# Side-chain preferences of a minibinder at a helix-and-loop site

A phenylalanine projecting from a helix is the landmark of the site examined here, with an arginine one turn along and a long loop nearby. The target was a type I restriction enzyme R protein N-terminal domain-containing protein from Hyphomicrobiales, possibly represented by a single domain. No affinities were measured: every structure and outcome described is a prediction.

Target sequence: MANDVTVSSGRKQSEQQAALQVQETLAAHFPDYTVETGKSLLYKIEVDPSGQLSHESAASPMRGQNAFQTDILITKDSIPLVVIELKSGSFTSHDVITYSFKAARHKQIYPYLRYGFVVVGLDGLGRRFVTHNEGFDFAMALPDSTTIETDLVALVRRQIAGAEILCDLMRSDRIKILRYEETVEIDR

Starting binder sequence: MKEEVRAMLREGRRHDRYVEALLRAARRTKNPLRRFAYLFRARRLNRQFWRKEERFLEWLESQ

The predicted pose of the binder on its target:
């Protein structure tokens, strides 16, 4: 490979293009929400000299301020609801484990958050997603960008609703969970 | 490496609970020297653990 930088840049451009396509489609379908690419989200808390926690000031954290950059972040009224991490063409078990660690840390601050793993340009997620998933709430493989609107929007709508329900649960100990389930679809 | 991620996440939960307990102790003590000591300990332990966690993430990303 005479141009490893060029190959890496090509993958980055493909993932950036997929992120823009996803962001545009989701924003059009969810006009009451803010859908952004490349926004940072807190993953750890600092205690200042007065005993205040840093997450109280972290509406727009910057790199190096205890935050990880997300591929897609969906918020309403500055409340983070859904994160989607994107890959283009393929993924590795290392990707799943690394993002799972990040997802788990984000949920220490935002326990209601729905965290997703989406691969564009792939027909399905194999066994290694299941065996290496330590933090994702949902995942989807999309064969191409046309399936973003037909398939991903419906899934994200359910995840936004779930995040908002969990927010209500966090605000009140009088709300009880009646059913909490996982749906898995396979390509027989 | 999945086991290492699970272990680090468990350690993080224990750490966060301990720091929270120190902060609660700081809020409840009437002795200002003891309150100050709780706050310093919470801050030091919190920074030490986050440095350990950053090293773990660097290791994880290097695999």
């Amino acid at each position: 490979m005479a141009n490893d930088v060029t190959v890496s840049s090509g993958r980055k451009q493909s993932e950036q293009q997929a992120a823009l396509q996803v962001q545009e489609t989701l924003a059009a379908h969810f006009p009451d929400y803010t859908v952004e690419t490349g926004k940072s989200l807190l993953y750890k808390i600092e205690v200042d000299p007065s005993g205040q926690l840093s997450h109280e000031s972290a509406a727009s954290p910057m790199r190096g301020q205890n935050a990880f950059q997300t591929d897609i972040l969906i918020t309403k009224d500055s409340i983070p609801l859904v994160v989607i991490e994107l890959k283009s063409g393929s993924f590795t078990s290392h990707d799943v484990i690394t993002y799972s660690f990040k997802a788990a840390r984000h949920k220490q601050i935002y326990p209601y958050l729905r965290y997703g793993f989406v691969v564009v340009g792939l027909d399905g997620l194999g066994r290694r997603f299941v065996t290496h998933n330590e933090g994702f709430d949902f995942a989807m493989a999309l064969p191409d960008s046309t399936t973003i609107e037909t398939d991903l929007v419906a899934l994200v709508r359910r995840q936004i609703a779930g995040a908002e329900i969990l927010c209500d649960l966090m605000r009140s100990d009088r709300i009880k969970i009646l059913r909490y389930e996982e749906t898995v679809e396979i390509d027989r | 490496m999945k086991e290492e991620v699970r272990a680090m996440l468990r350690e993080g939960r224990r750490h966060d609970r301990y720091v929270e307990a120190l902060l609660r102790a700081a809020r409840r003590t009437k002795n200002p020297l003891r309150r100050f000591a709780y706050l310093f300990r919470a801050r030091r332990l919190n920074r030490q653990f986050w440095r350990k966690e950053e090293r773990f993430l660097e290791w994880l990303e290097s695999q």

The 63-residue binder began with two helices against the site. Its Val5, Met8, Leu9, Phe56, Leu57 and Leu60 gathered around target Phe101, while its Arg43, Asn46 and Trp50 followed the target loop from Lys44 to Pro49. Each variant was made from, and compared with, the best design so far, termed the parent.

## 1. Trp50→Asp

The Trp50→Asp variant was predicted to bind more weakly than the parent. The tryptophan, in the binder's second helix, had rested against target Lys44. Aspartate offered a complementary charge but much less surface, and no reliable complex emerged to show whether it used that charge.

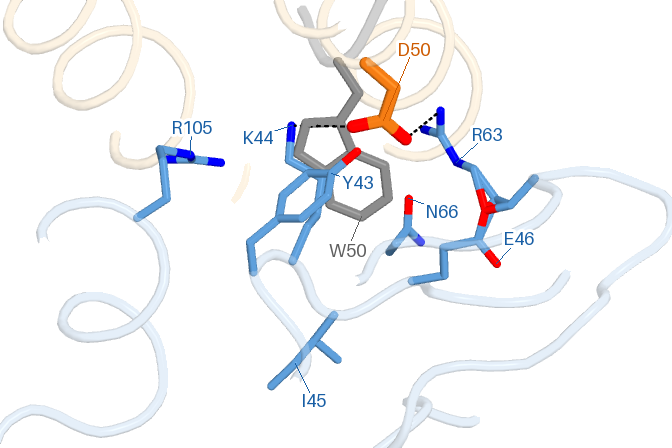
Trp50→Asp near target Lys44, Ile45 and Glu46, with the old side chain gray, the new one orange and target residues blue. Only one of the repeated predictions is pictured each time, with dashes for its possible hydrogen bonds; the description keeps to bonds found in a majority of the models.

## 2. Leu9→Phe

Leu9→Phe, in the binder's first helix, decreased the computed affinity. Leucine had fitted against target Phe101 and Ala104, whereas the variant could not be placed with confidence. The larger, rigid ring may have been too much for that space.

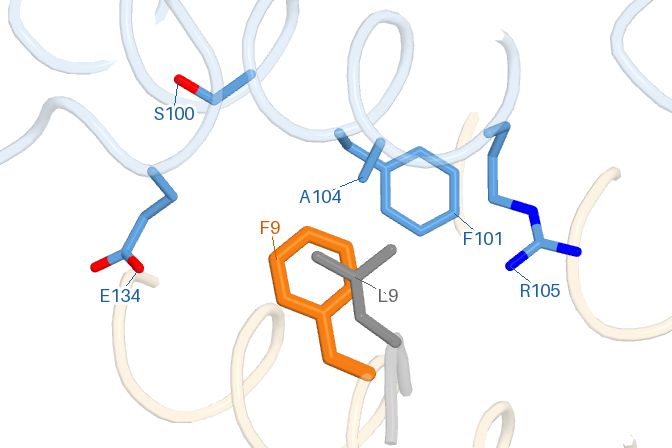
Leu9→Phe beside target Phe101, Ala104 and Arg105.

## 3. Asp16→Gln

The binder with Asp16→Gln was expected to outbind the parent by a wide margin. This first-helix position gave up a salt bridge to target Arg105, and the glutamine only grazed target Ile45 and Leu53. Elsewhere, the backbone of binder Met8 gained a hydrogen bond to target Arg105, and binder Leu23 reached target Leu53. A neutral residue perhaps let the helix settle better beside the hydrophobic loop residues. This variant became the parent.

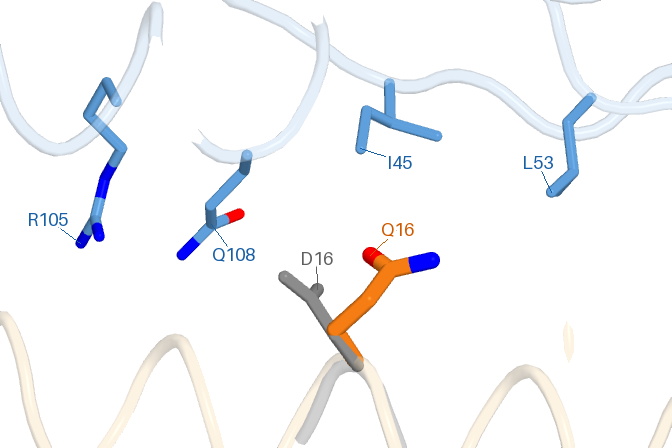
Asp16→Gln among target Ile45, Leu53, Arg105 and Gln108.

## 4. Trp50→Asp

For Trp50→Asp on the Gln16 background, predicted affinity fell sharply. In this parent the tryptophan lay against target Tyr43, Lys44, Ile45 and Arg105 and hydrogen-bonded to the Ile45 backbone. Aspartate could hardly cover the same area, and its binding mode was left uncertain.

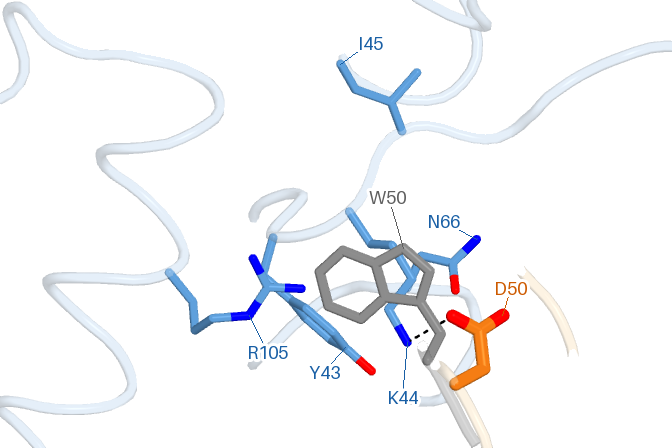
Trp50→Asp with target Tyr43, Lys44, Ile45 and Arg105.

## 5. Gly12→Ala and Glu20→Leu

The variant combining Gly12→Ala and Glu20→Leu was predicted to bind more strongly than the parent. Both changes lay in the first helix. Alanine packed against target Arg105, which glycine had only skimmed, while position 20 went from brushing target Leu53 to having no consistent contact. Binder Leu9 also met target Arg105, and binder Leu9 and Gln16 formed hydrogen bonds with target Gln108.

The bond from the binder Met8 backbone disappeared, as did packing by binder Leu39 and Asn46 on the target loop. Alanine may have helped by filling a gap and steadying the helix, but neither change was tested alone. Both were carried forward.

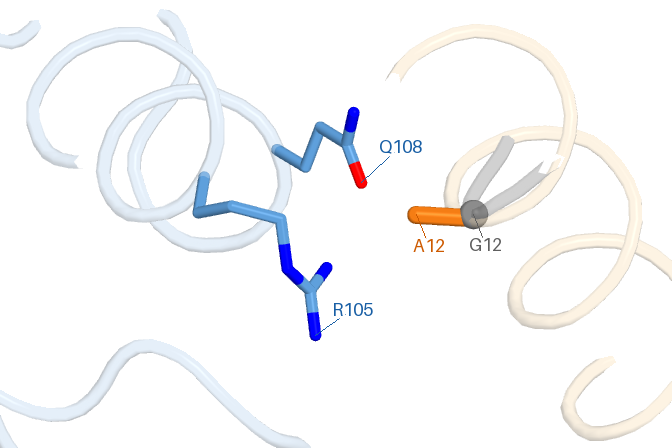
Gly12→Ala facing target Arg105 and Gln108.

## 6. Trp50→Asp

In the updated binder, Trp50→Asp lowered the modelled affinity. Tryptophan had spanned target Lys44 and Glu46; aspartate kept only Lys44, forming a salt bridge with it. Binder Glu54 lost its own bridge to that lysine, so the new ion pair seems merely to have replaced an old one. Added packing of binder Glu53 on target Tyr43 did not compensate.

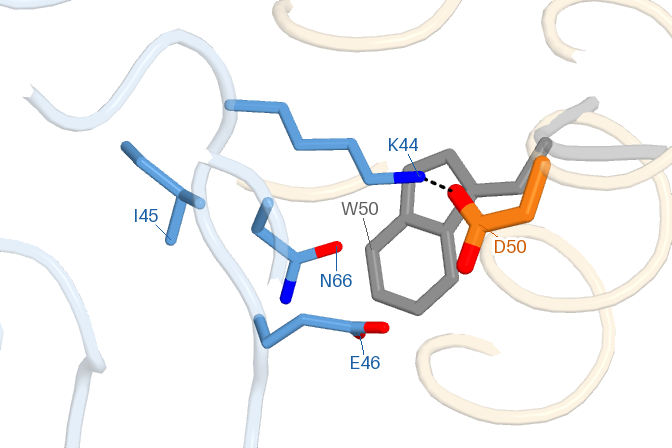
Trp50→Asp beside target Lys44, Ile45 and Glu46.

## 7. Arg13→Glu and Gln16→Asp

The binder with Arg13→Glu and Gln16→Asp was predicted to underperform the parent badly. Arg13 had packed against target Gln108, which the shorter glutamate scarcely reached. Asp16 paired with target Arg105 but gave up glutamine's contacts with target Ile45 and Gln108, and the binder Leu9 backbone also lost its bond to Gln108. Loosening around that target residue was a plausible cause, though this variant could not apportion blame.

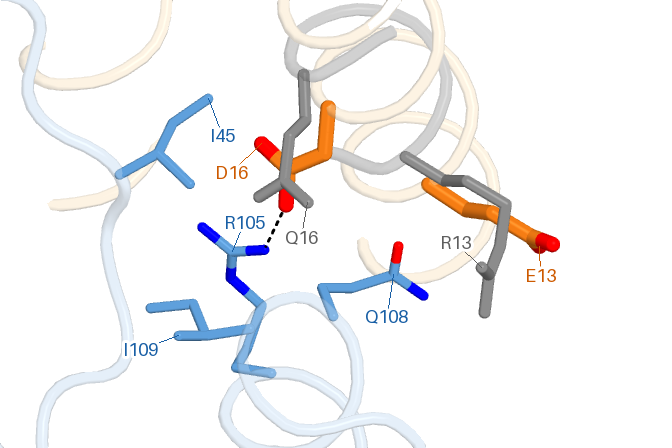
Arg13→Glu and Gln16→Asp near target Ile45, Arg105 and Gln108.

## 8. Val5→Ala and Gln63→Asn

With Val5→Ala and Gln63→Asn together, computed affinity dropped steeply. Binder Val5 had packed on target Ile97 and Phe101, both nearly beyond alanine's reach. The terminal residue 63 made only glancing contact with target His94 in either form. Binder Leu9, Gln16 and Asn46 also lost interactions. The smaller hydrophobic side chain was the likelier culprit, although it was not isolated.

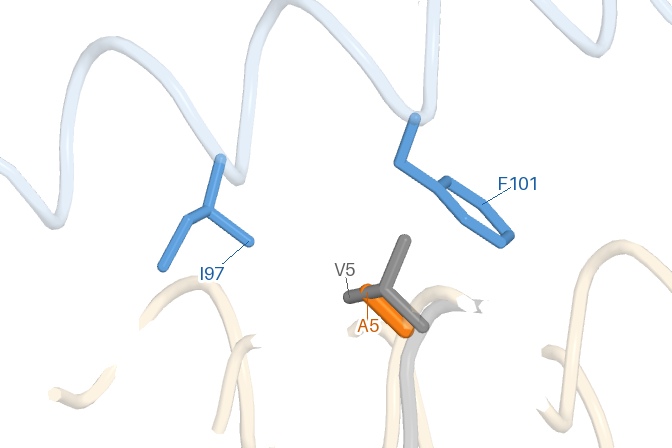
Val5→Ala against target Ile97 and Phe101.

## 9. Gln16→Asp

The Gln16→Asp variant was expected to bind far more weakly than the parent. Aspartate still touched target Ile45 and formed a salt bridge with target Arg105, but the hydrogen bonds from binder positions 9 and 16 to target Gln108 vanished. This change alone thus sufficed for a large loss, suggesting that the longer, neutral amide was worth more here than an ion pair.

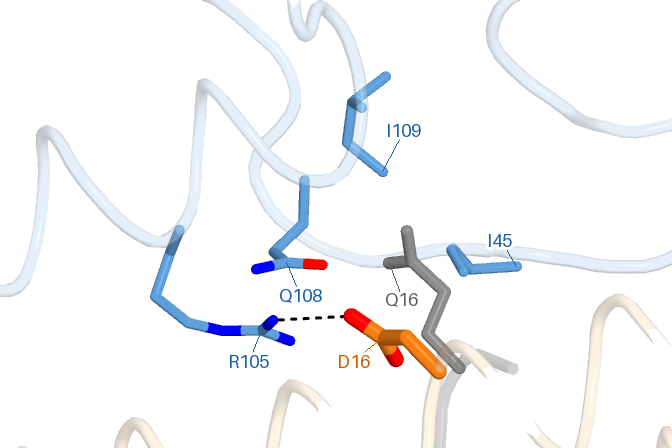
Gln16→Asp between target Ile45, Arg105 and Gln108.

## 10. Leu9→Tyr and Ala12→Leu

Together, Leu9→Tyr and Ala12→Leu greatly reduced the predicted affinity. Binder Leu9 had nestled among target Phe101, Ala104 and Arg105, with binder Ala12 also against Arg105. Enlarging both left no trustworthy arrangement of the complex. Crowding would be consistent with the earlier phenylalanine at position 9, but the two changes could not be separated.

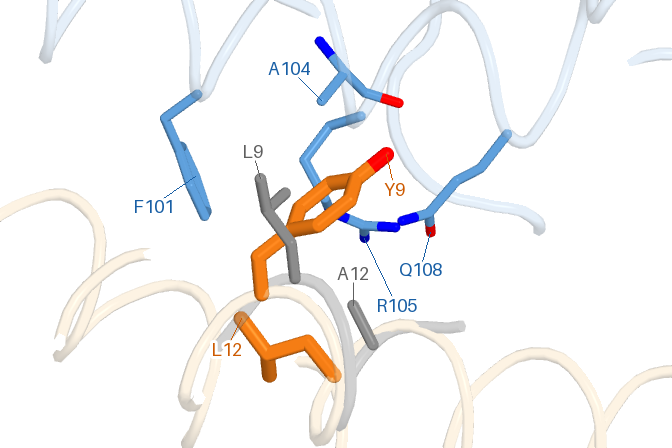
Leu9→Tyr and Ala12→Leu laid onto the parent's pose, near target Phe101, Ala104, Arg105 and Gln108.

## 11. Arg43→His

The binder with Arg43→His fell far short of the parent in predicted binding. Like arginine, histidine at this second-helix position hydrogen-bonded to the backbone of target Val47 and packed along target Val47, Asp48 and Pro49. Only binder Gln16's packing on target Ile45 was lost, so the contacts explained little. Arginine's positive charge near the acidic Asp48 may have mattered.

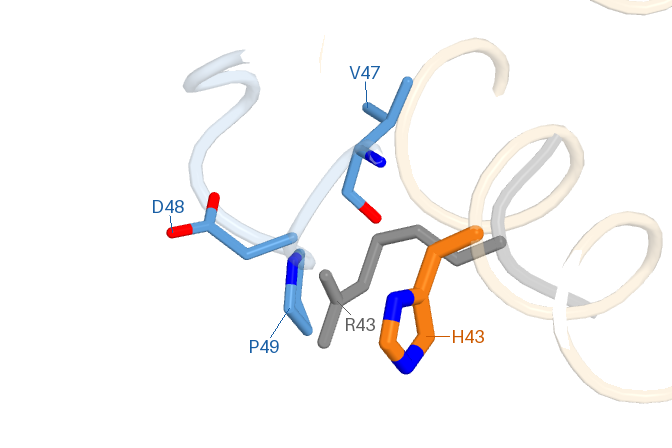
Arg43→His along target Val47, Asp48 and Pro49.

## 12. Trp50→Gln

For the Trp50→Gln variant, modelled affinity declined markedly. Glutamine stayed against target Lys44 and hydrogen-bonded to the backbone of target Gln65, but left target Glu46. Binder Arg43 lost its bond to target Val47, and binder Arg6 and Glu53 lost packing on target Glu134 and Phe101, respectively. Since a neutral replacement also suffered, the indole's breadth probably helped seat this parent.

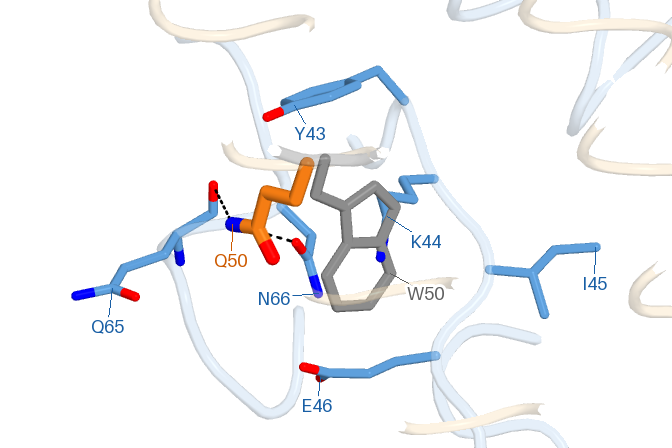
Trp50→Gln near target Lys44, Glu46 and Gln65.

## 13. Leu20→Val

The Leu20→Val variant was predicted to bind less tightly than the parent. Neither side chain held a consistent contact with the target, so the interface offered no explanation. Valine's lower helix propensity was one possibility.

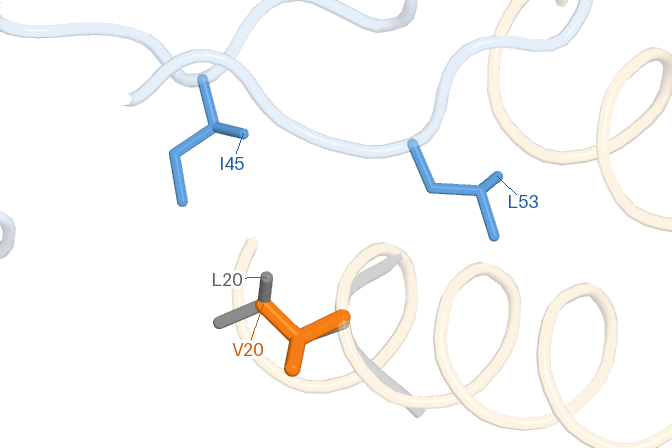
Leu20→Val with target Ile45 and Leu53.

## 14. Val19→Met and Glu61→Gln

Pairing Val19→Met with Glu61→Gln substantially decreased the computed affinity. Position 19, in the first helix, remained at the fringe of target Val47. At the end of the second helix, glutamine could not maintain glutamate's salt bridge to target Lys102. Binder Leu9 also lost its bond to target Gln108, and binder Arg43 its packing on target Val47 and Asp48. The missing charge was a reasonable suspect, but methionine could not be excluded.

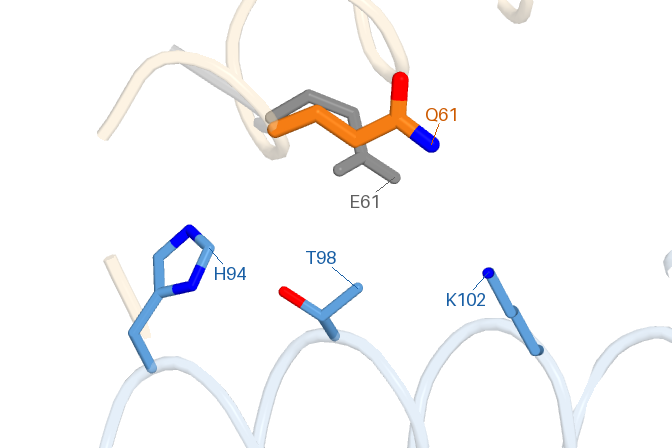
Glu61→Gln near target His94, Thr98 and Lys102.

## 15. Leu60→Phe

The binder with Leu60→Phe was expected to trail the parent by a large margin. Leucine, late in the second helix, had packed against target Thr98 and Phe101 while its backbone hydrogen-bonded to target His94. The variant gave no dependable bound structure, perhaps because the ring was too bulky for this side of Phe101.

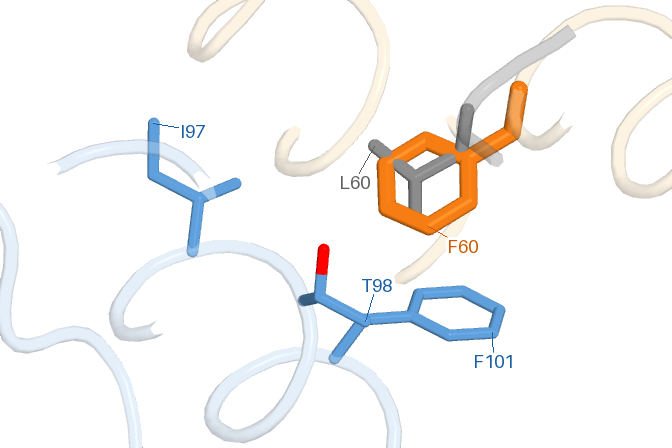
Leu60→Phe beside target Ile97, Thr98 and Phe101.

## 16. Leu23→Val

For Leu23→Val, predicted affinity rose relative to the parent. Valine at this first-helix position preserved leucine's packing on target Val47 and Leu53. New contacts joined binder Leu20 to target Leu53, binder Leu39 to target Ser50, and binder Glu53 to target Tyr43. The shorter side chain may have allowed a closer approach to the loop. This variant became the parent.

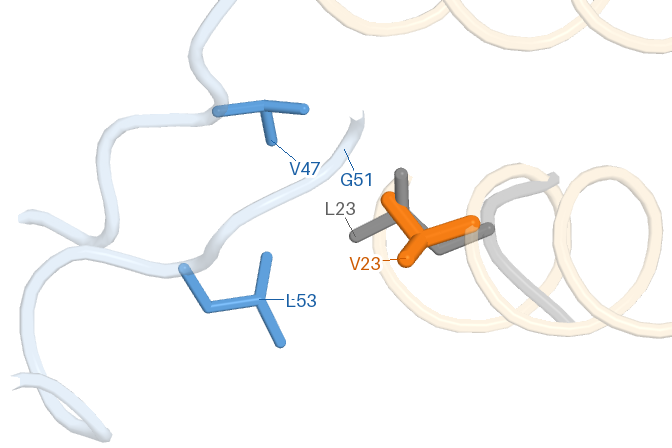
Leu23→Val against target Val47, Gly51 and Leu53.

## 17. Met8→His and Trp50→Asp

The variant with Met8→His and Trp50→Asp was predicted to bind on par with the parent. Histidine retained methionine's packing on target Phe101. Aspartate traded tryptophan's coverage of target Lys44, Ile45 and Glu46 for a salt bridge to Lys44, while sitting near the like charge of Glu46. Binder Asn46 and Phe49 also engaged that lysine, though binder Arg6, Leu39 and Glu53 lost packing.

These gains may have offset the losses, but it was unclear whether His8 or the Val23 background made aspartate tolerable. The parent was retained.

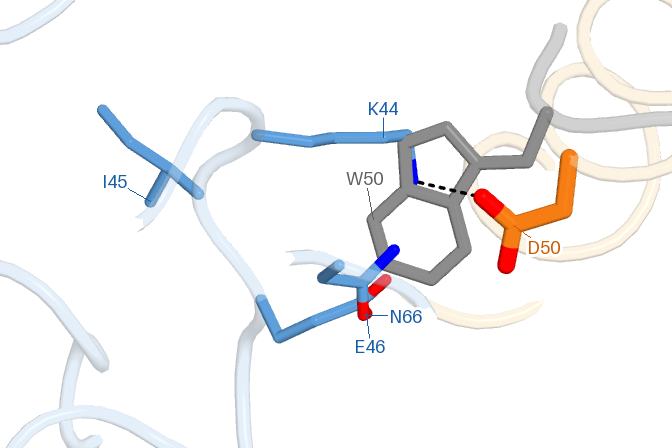
Trp50→Asp near target Lys44, Ile45 and Glu46.

## The resulting design and the site's preferences

The best design was that of variant 16, carrying Gly12→Ala, Asp16→Gln, Glu20→Leu and Leu23→Val. It was predicted to bind far better than the starting binder, with a confidently modelled interface.

Final binder sequence: MKEEVRAMLREARRHQRYVLALVRAARRTKNPLRRFAYLFRARRLNRQFWRKEERFLEWLESQ

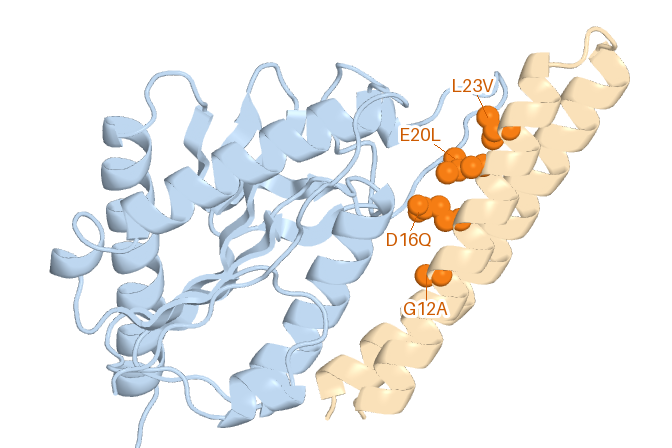
The final complex, with the target pale blue, the binder pale orange and side chains differing from the start as orange spheres.

Around target Phe101, the predictions favored keeping the hydrophobic cluster of binder Val5, Met8, Leu9, Phe56, Leu57 and Leu60. Leucine was preferred to phenylalanine at positions 9 and 60. Beside target Arg105 and Gln108, they favored a neutral glutamine at binder position 16, with Ala12 and Arg13 as neighbors. Along the target loop, they favored a compact valine at binder position 23, leucine at 20, arginine at 43 and, in most backgrounds, tryptophan at 50. Support for Val5, Ala12, Arg13 and the bridge from binder Glu61 to target Lys102 came only from paired changes.

The main things to avoid, according to these models, were extra bulk at the leucines flanking target Phe101, aspartate at binder position 16, and giving up broad packing at position 50 simply to gain a polar contact.